Designing a minibinder against a MmcQ/YjbR family protein

The target is a MmcQ/YjbR family DNA-binding protein from Bacteroidota.

Target sequence: MEEQYFNEIRKRFCSNATEIEEGKMMSFEAIKYKRKVFAFFTGNKKMVFKLGKEFNPDTQDFDINVFNPYVKRAPFNGWFEVPYSAKEYWPTLTEKSLSLLKSEM

Starting binder sequence: NNNGPPTPAHMEVVRIFTRIMDKHERRLNRLEREGELQREILDDTESELDFMEEQVEDLPSSVRRILQRRIRRVKRLVARLRRILRQ

Predicted starting complex, target first:
């Protein structure tokens, strides 16, 4: 259910542009634009998005938290995880992260 | 562009990222030796290196340069192995 919905989102984005491809991030299934990952699906049944260091998850009215797989008190972030319970935001956040990556290239 | 002394949190990032990069180097060298290298593994490794490279940009310059040097070393390994796979 969770992975199936991620796969539907990924398929939709890949079908809309040749520069958008399936891929991997830390062994998780991911979405890439020009070989750079901007979103992926974790084994914890959440999507993770690159939204940038200026993004403040605390101002959002849905469940979204900093993603850091390495260090509990990382001095930096820019990637955020969103559980399936907030799946209505997954498509919009996928588009937002894609737009951010395009603006950085 | 942080020129202050590294904090304990910064040193923890150094330790963890170094361990991860050592693991990638060992795995890639093993897979090359065994003839089991695949493009997908190189792509996965490069994606994690890009992730780490982004995370290190705001570290104090001394620790940032150390990690950037290691990231570049593993990226050079990935590039060499991609050329081998195309042959």
């Amino acid at each position: 259910m969770e992975e199936q919905y991620f796969n539907e989102i990924r398929k939709r984005f890949c079908s809309n542009a040749t520069e958008i491809e399936e891929g991997k991030m830390m062994s998780f299934e991911a979405i890439k634009y020009k070989r750079k990952v901007f979103a992926f699906f974790t084994g914890n049944k959440k999507m993770v998005f690159k939204l940038g260091k200026e993004f403040n998850p605390d101002t959002q009215d849905f469940d979204i938290n900093v993603f850091n797989p390495y260090v509990k008190r990382a001095p930096f972030n820019g990637w955020f995880e969103v559980p399936y319970s907030a799946k209505e935001y997954w498509p919009t956040l996928t588009e937002k992260s894609l737009s951010l990556l395009k603006s950085e290239m | 562009n942080n020129n202050g002394p590294p904090t304990p949190a910064h040193m923890e990032v150094v330790r963890i990222f170094t361990r991860i990069m050592d693991k990638h180097e060992r795995r890639l060298n093993r897979l090359e030796r065994e003839g089991e290298l695949q493009r997908e593994i190189l792509d996965d490794t490069e994606s994690e290196l890009d992730f780490m490279e982004e995370q290190v940009e705001d570290l104090p310059s001394s620790v940032r340069r150390i990690l950037q040097r290691r990231i570049r070393r593993v990226k050079r390994l990935v590039a060499r192995l991609r050329r081998i796979l195309r042959q």

All structures and binding effects here are computed rather than measured, and may be mistaken.

1. What does Glu48Asp do to the starting design? Glu48, on binder helix 2, rests against target Met26 and hydrogen-bonds to target Tyr70. The mutation is predicted to improve binding and becomes the running best. Asp48 trades the Tyr70 bond for one to the Met26 backbone. The binder shifts, losing helix 1 contacts with target Tyr70 and Val71 while its Asp43 gains a salt bridge to target Arg35. The shorter acid may seat helix 2 more snugly.

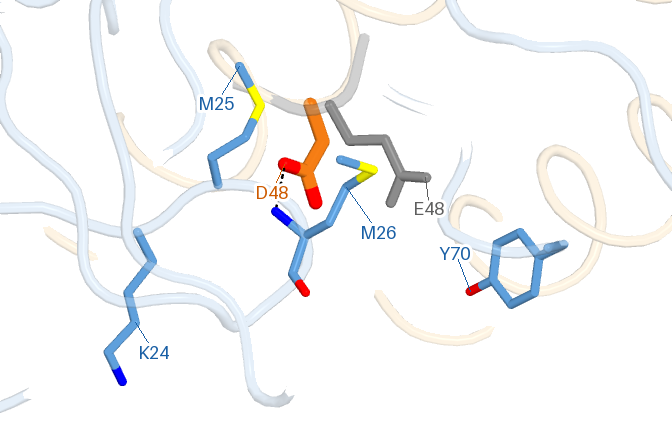
Glu48Asp, with the old side chain in gray, the new one in orange and target Lys24, Met25, Met26 and Tyr70 in blue. Throughout, dashed lines are the polar contacts of just the one model drawn; the text follows the consensus of the predictions, so the two can differ.

2. How does Ile20Leu + Arg39Ile fare? Ile20, on helix 1, grazes target Met26, and Arg39, on helix 2, lies near the similarly charged target Arg35. The pair is predicted to be neutral and is not kept. Leu20 remains marginal, Ile39 makes no lasting contact, and the backbone of binder Asp43 loses a hydrogen bond to target Lys32. Any relief of repulsion may be small or offset.

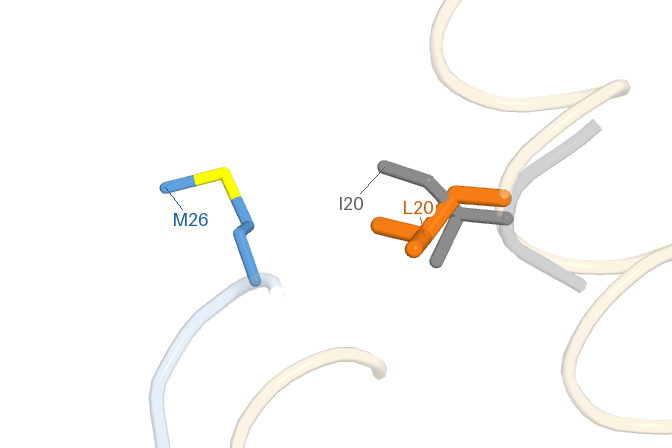
Ile20Leu beside target Met26.

3. What happens with Ile66Arg? Ile66, on helix 3, has no consistent contact with the target. The mutation is expected to hurt greatly and is dropped. The binder can no longer be placed reliably, possibly because a charge at this hydrophobic position disturbs the packing of its own helices.

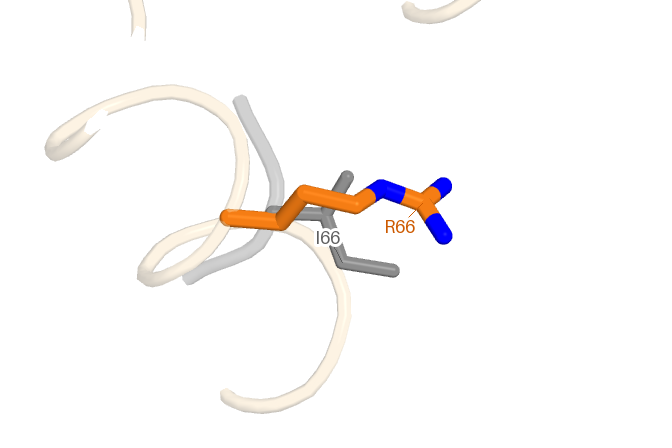
Ile66Arg, with no target residue near enough to draw.

4. What comes of Ser47Tyr + Phe51Val on helix 2? Ser47 hydrogen-bonds to target Lys32, while Phe51 nestles among target Met25, Met26, Phe76 and Trp79. This variant is predicted to bind far more weakly and is discarded. No dependable bound structure emerges. Tyrosine may crowd its site, or valine may underfill the hydrophobic pocket, but this round cannot separate the two.

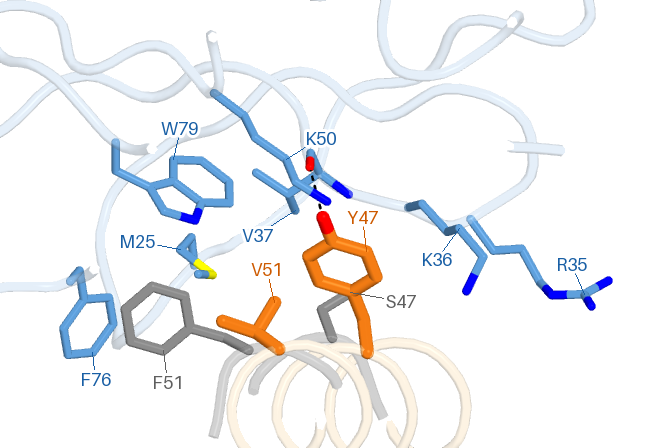
Ser47Tyr + Phe51Val with target Met25, Arg35, Lys36, Val37, Lys50, Phe76 and Trp79.

5. What about Ser47Asn alone? It replaces the same serine, bonded to target Lys32. The change is predicted to be beneficial and joins the running best. Asn47 hydrogen-bonds to the backbone of target Arg35 and Val37 and lies against Lys36 and Val37, while binder Phe51 now also reaches target Phe67. The longer amide, both a donor and an acceptor, probably matches this exposed backbone better than a short hydroxyl does.

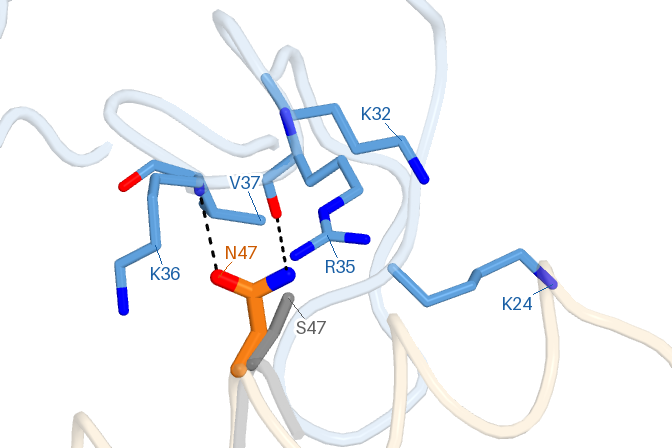
Ser47Asn with target Lys24, Lys32, Arg35, Lys36 and Val37.

6. Where does Asn47Tyr + Arg82Trp lead? Asn47 holds the target backbone at Arg35 and Val37, and Arg82, on helix 3, sits near the positive charge of Arg35. The pair is predicted to impair binding severely, so the running best stands. The binder's placement becomes uncertain. Both rounds with Tyr47 end this way, which suggests the ring is too bulky, though each includes a second mutation.

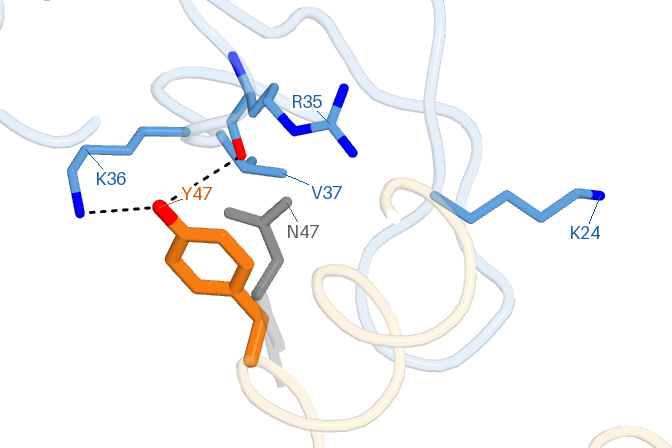
Asn47Tyr with target Lys24, Arg35, Lys36 and Val37.

7. What is the effect of Glu12Ala? In the running best, this helix 1 glutamate has no stable partner on the target. The variant is predicted to bind much more weakly and is set aside. Ala12 has no partner either, so the contacts do not explain the result.

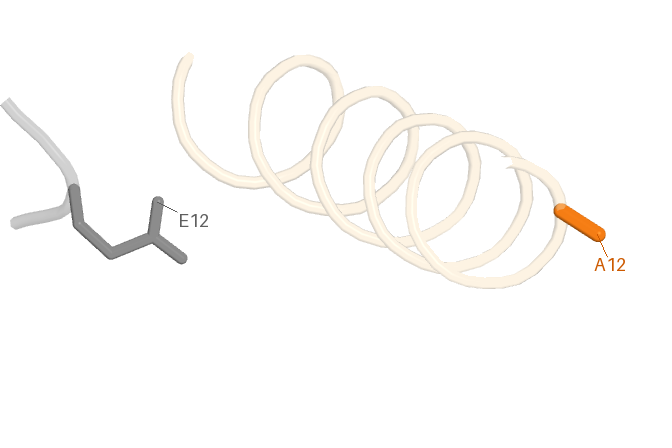
Glu12Ala, with the old binder laid onto the new pose and no target residue close enough to show.

8. How does the design respond to Arg86Ala? Arg86, near the end of helix 3, makes no lasting target contact. The mutation is expected to make little difference and is not carried forward. Alanine does not engage the target either, consistent with a position outside the interface.

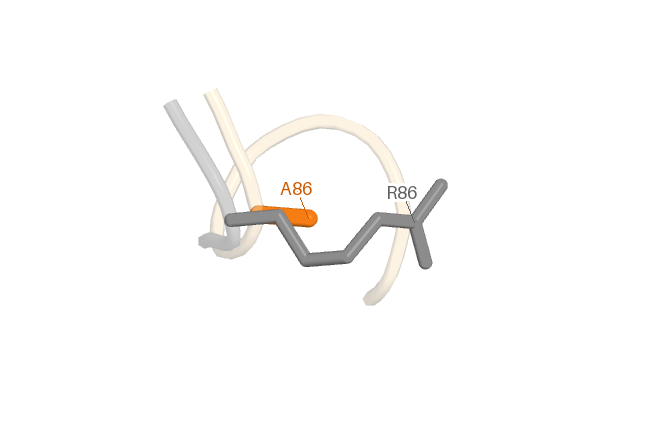
Arg86Ala, with no target residue within drawing range.

9. And Leu81Gly? Leu81, also on helix 3, likewise lacks a regular target contact. The change is predicted to be neutral, and leucine stays. Gly81 adds no contact, and binder Asp43 loses its salt bridge to target Lys32 at no evident cost. Glycine often destabilizes helices, but no such penalty shows here.

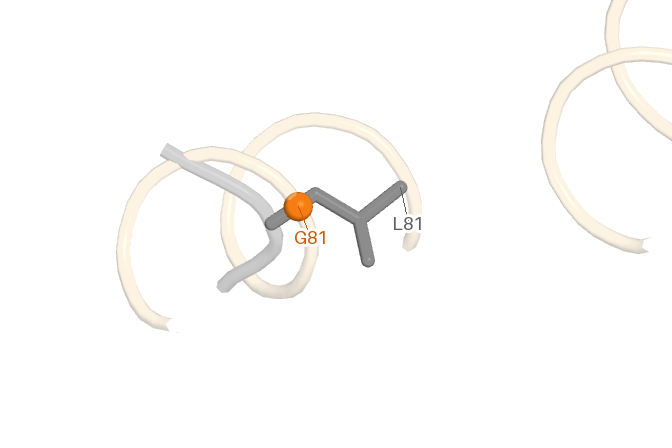
Leu81Gly, with no target residue near enough to appear.

10. What follows from Asp43Tyr + Gln55Val on helix 2? Asp43 pairs with target Lys32 and leans on Arg35, while Gln55 touches target Phe76 and hydrogen-bonds to the Asn77 backbone. Together the mutations are expected to hurt badly, and neither is kept. Tyr43 and Val55 still touch Arg35 and Phe76 respectively, but both polar links vanish, as does the bond from binder Asp44 to the target Lys24 backbone. Packing alone seems a poor substitute, though neither mutation can be singled out.

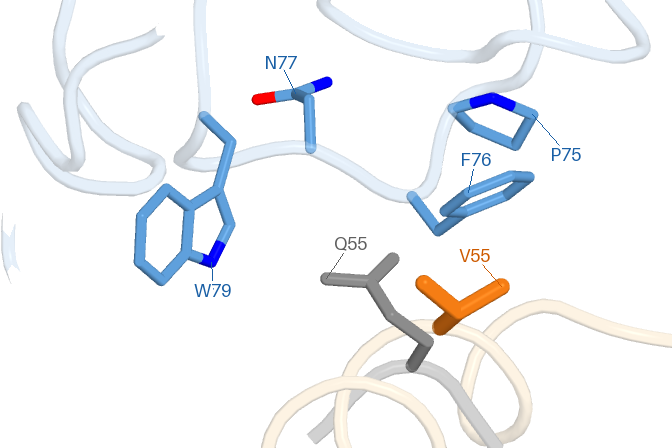
Gln55Val with target Pro75, Phe76, Asn77 and Trp79.

11. What does Asn1Ser + Arg82Glu bring? Asn1, in the binder's opening loop, has no settled target contact, and Arg82 on helix 3 is close to target Arg35. The pair is expected to help, and both enter the running best. Ser1 remains unengaged, whereas Glu82 forms a salt bridge with Arg35. Turning repulsion into attraction is a plausible reason, although Arg82Glu is never tested alone.

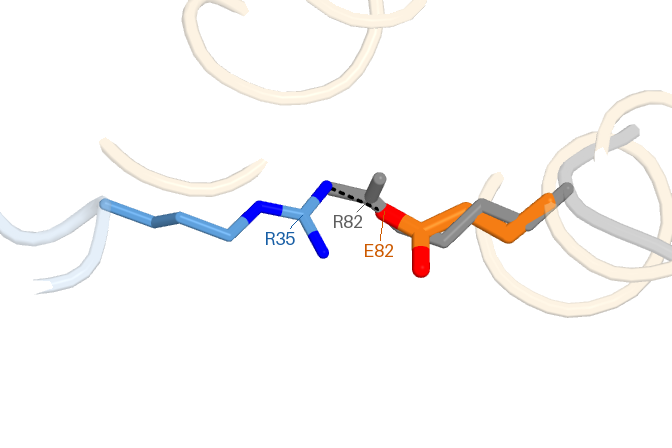
Arg82Glu beside target Arg35.

12. How does Phe17Ile compare? Phe17, on helix 1, lies against target Phe76. The mutation is predicted to impair binding, so phenylalanine stays. Ile17 keeps no regular target contact, and binder Arg39 stops resting on target Arg35. The shorter, branched side chain probably cannot span the gap to Phe76.

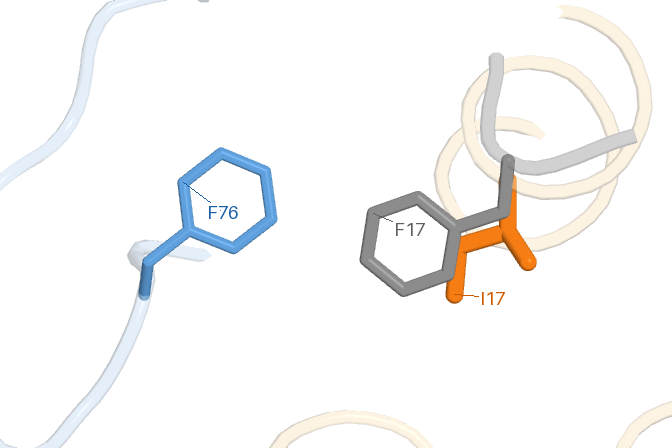
Phe17Ile beside target Phe76.

13. What if Asn47Ser restores the original helix 2 residue? Asn47 bonds to the backbone of target Arg35 and Val37 and touches Lys36. The reversion is predicted to be deleterious and is not adopted. Ser47 only brushes its neighbors, and although binder Asp44 gains a salt bridge to target Lys32, binder Arg39 loses one to target Glu21. As in round 5, the amide's backbone bonds appear to matter.

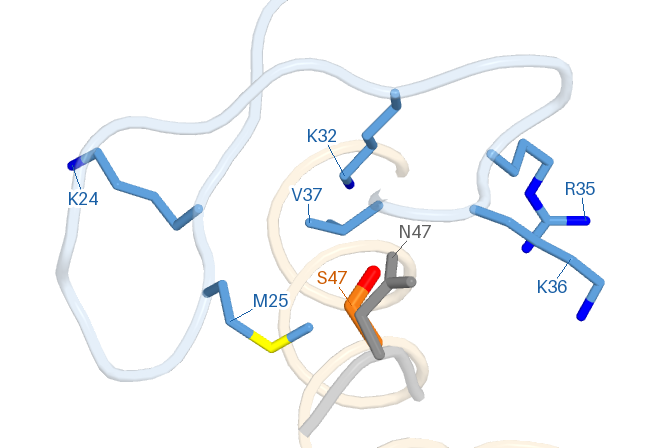
Asn47Ser with target Lys24, Met25, Lys32, Arg35, Lys36 and Val37.

14. What does the added hydroxyl of Phe51Tyr do? Phe51 extends from helix 2 to target Met25, Met26, Phe67, Phe76 and Trp79. The variant is predicted to bind far more weakly and is dropped. Tyr51 retains the methionines and Trp79 but loses Phe67 and Phe76, and binder Phe17 also leaves Phe76. A polar group is probably hard to accommodate in this hydrophobic pocket.

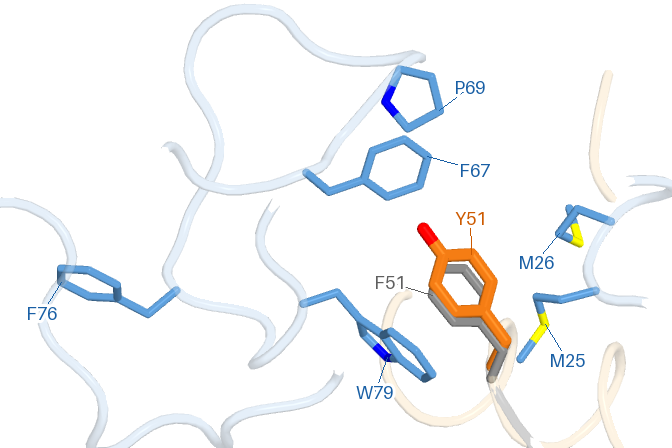
Phe51Tyr with target Met25, Met26, Phe67, Pro69, Phe76 and Trp79.

15. How does Asp48Tyr play out? Asp48, on helix 2, touches target Met26 and hydrogen-bonds to its backbone. The mutation is predicted to be strongly deleterious, and aspartate remains. Tyr48 still touches Met26 but bonds to target Tyr70 instead, as Glu48 does in the starting design. The binder shifts, parting its Phe17 from target Phe76 and its Phe51 from target Met25. Both larger residues may hold the binder in a less favorable position.

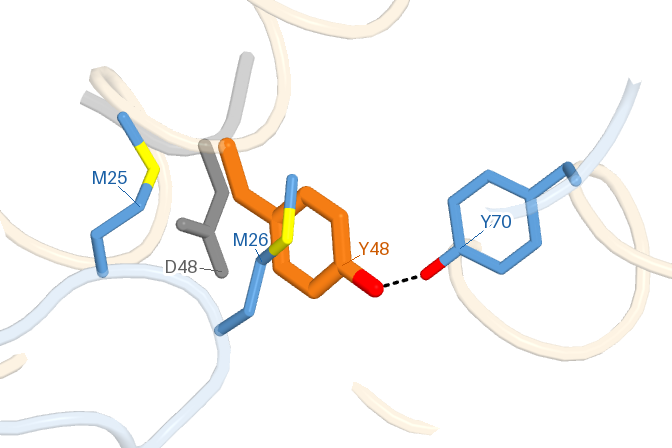
Asp48Tyr with target Met25, Met26 and Tyr70.

16. What results from Phe51Asn + Asp58His on helix 2? Phe51 fills the hydrophobic pocket, while Asp58 forms a salt bridge with target Lys53 and a hydrogen bond with target Asn77. The pair is predicted to impair binding greatly and is discarded. No reliable complex is obtained. Losing the ring is a likely contributor, in keeping with the other mutations at position 51, but losing the acid may matter too.

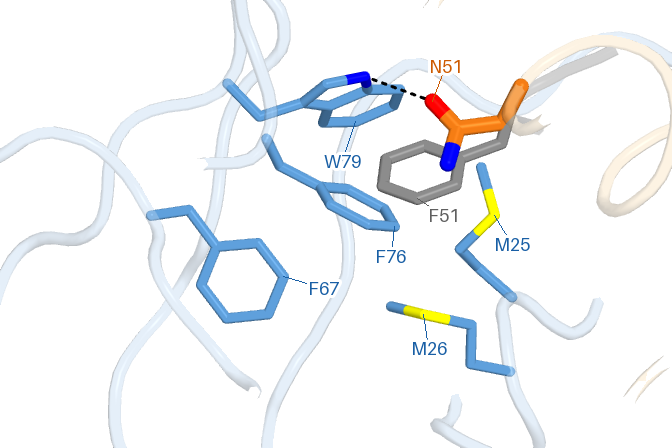
Phe51Asn with target Met25, Met26, Phe67, Phe76 and Trp79.

The overall best is the design from round 11, which carries Asn1Ser + Ser47Asn + Glu48Asp + Arg82Glu and is predicted to bind far more tightly than the start.

Final binder sequence: SNNGPPTPAHMEVVRIFTRIMDKHERRLNRLEREGELQREILDDTENDLDFMEEQVEDLPSSVRRILQRRIRRVKRLVARLERILRQ

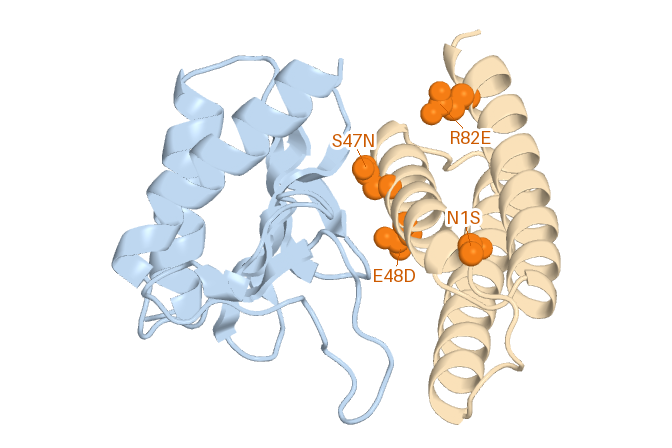
The final complex, with the target in pale blue, the binder in pale orange and the side chains that differ from the start as orange spheres.

What does this target want from a binder? The predictions favor an interface built on helix 2, with phenylalanine at 51 in the methionine and aromatic pocket, and asparagine at 47 and a short aspartate at 48 bonding to target backbone. Binder Phe17 and Gln55 both meet target Phe76, and Gln55 adds a backbone bond at target Asn77.

Around this center, the favored design sets acids against the target's basic residues: Asp43 with Lys32 and Arg35, Asp50 with Lys36, Glu54 with Lys50, Asp58 with Lys53, and Glu82 with Arg35. Binder Glu12 also pairs with target Arg73 in the final model, a possible clue to round 7.

The predictions argue against a hydroxyl on the ring at 51, larger residues at 48, serine at 47, isoleucine at 17, alanine at 12 and arginine at 66. Less certainly, since these come only in pairs, they disfavor tyrosine at 47, smaller residues at 51, and giving up the polar links at 43, 55 and 58.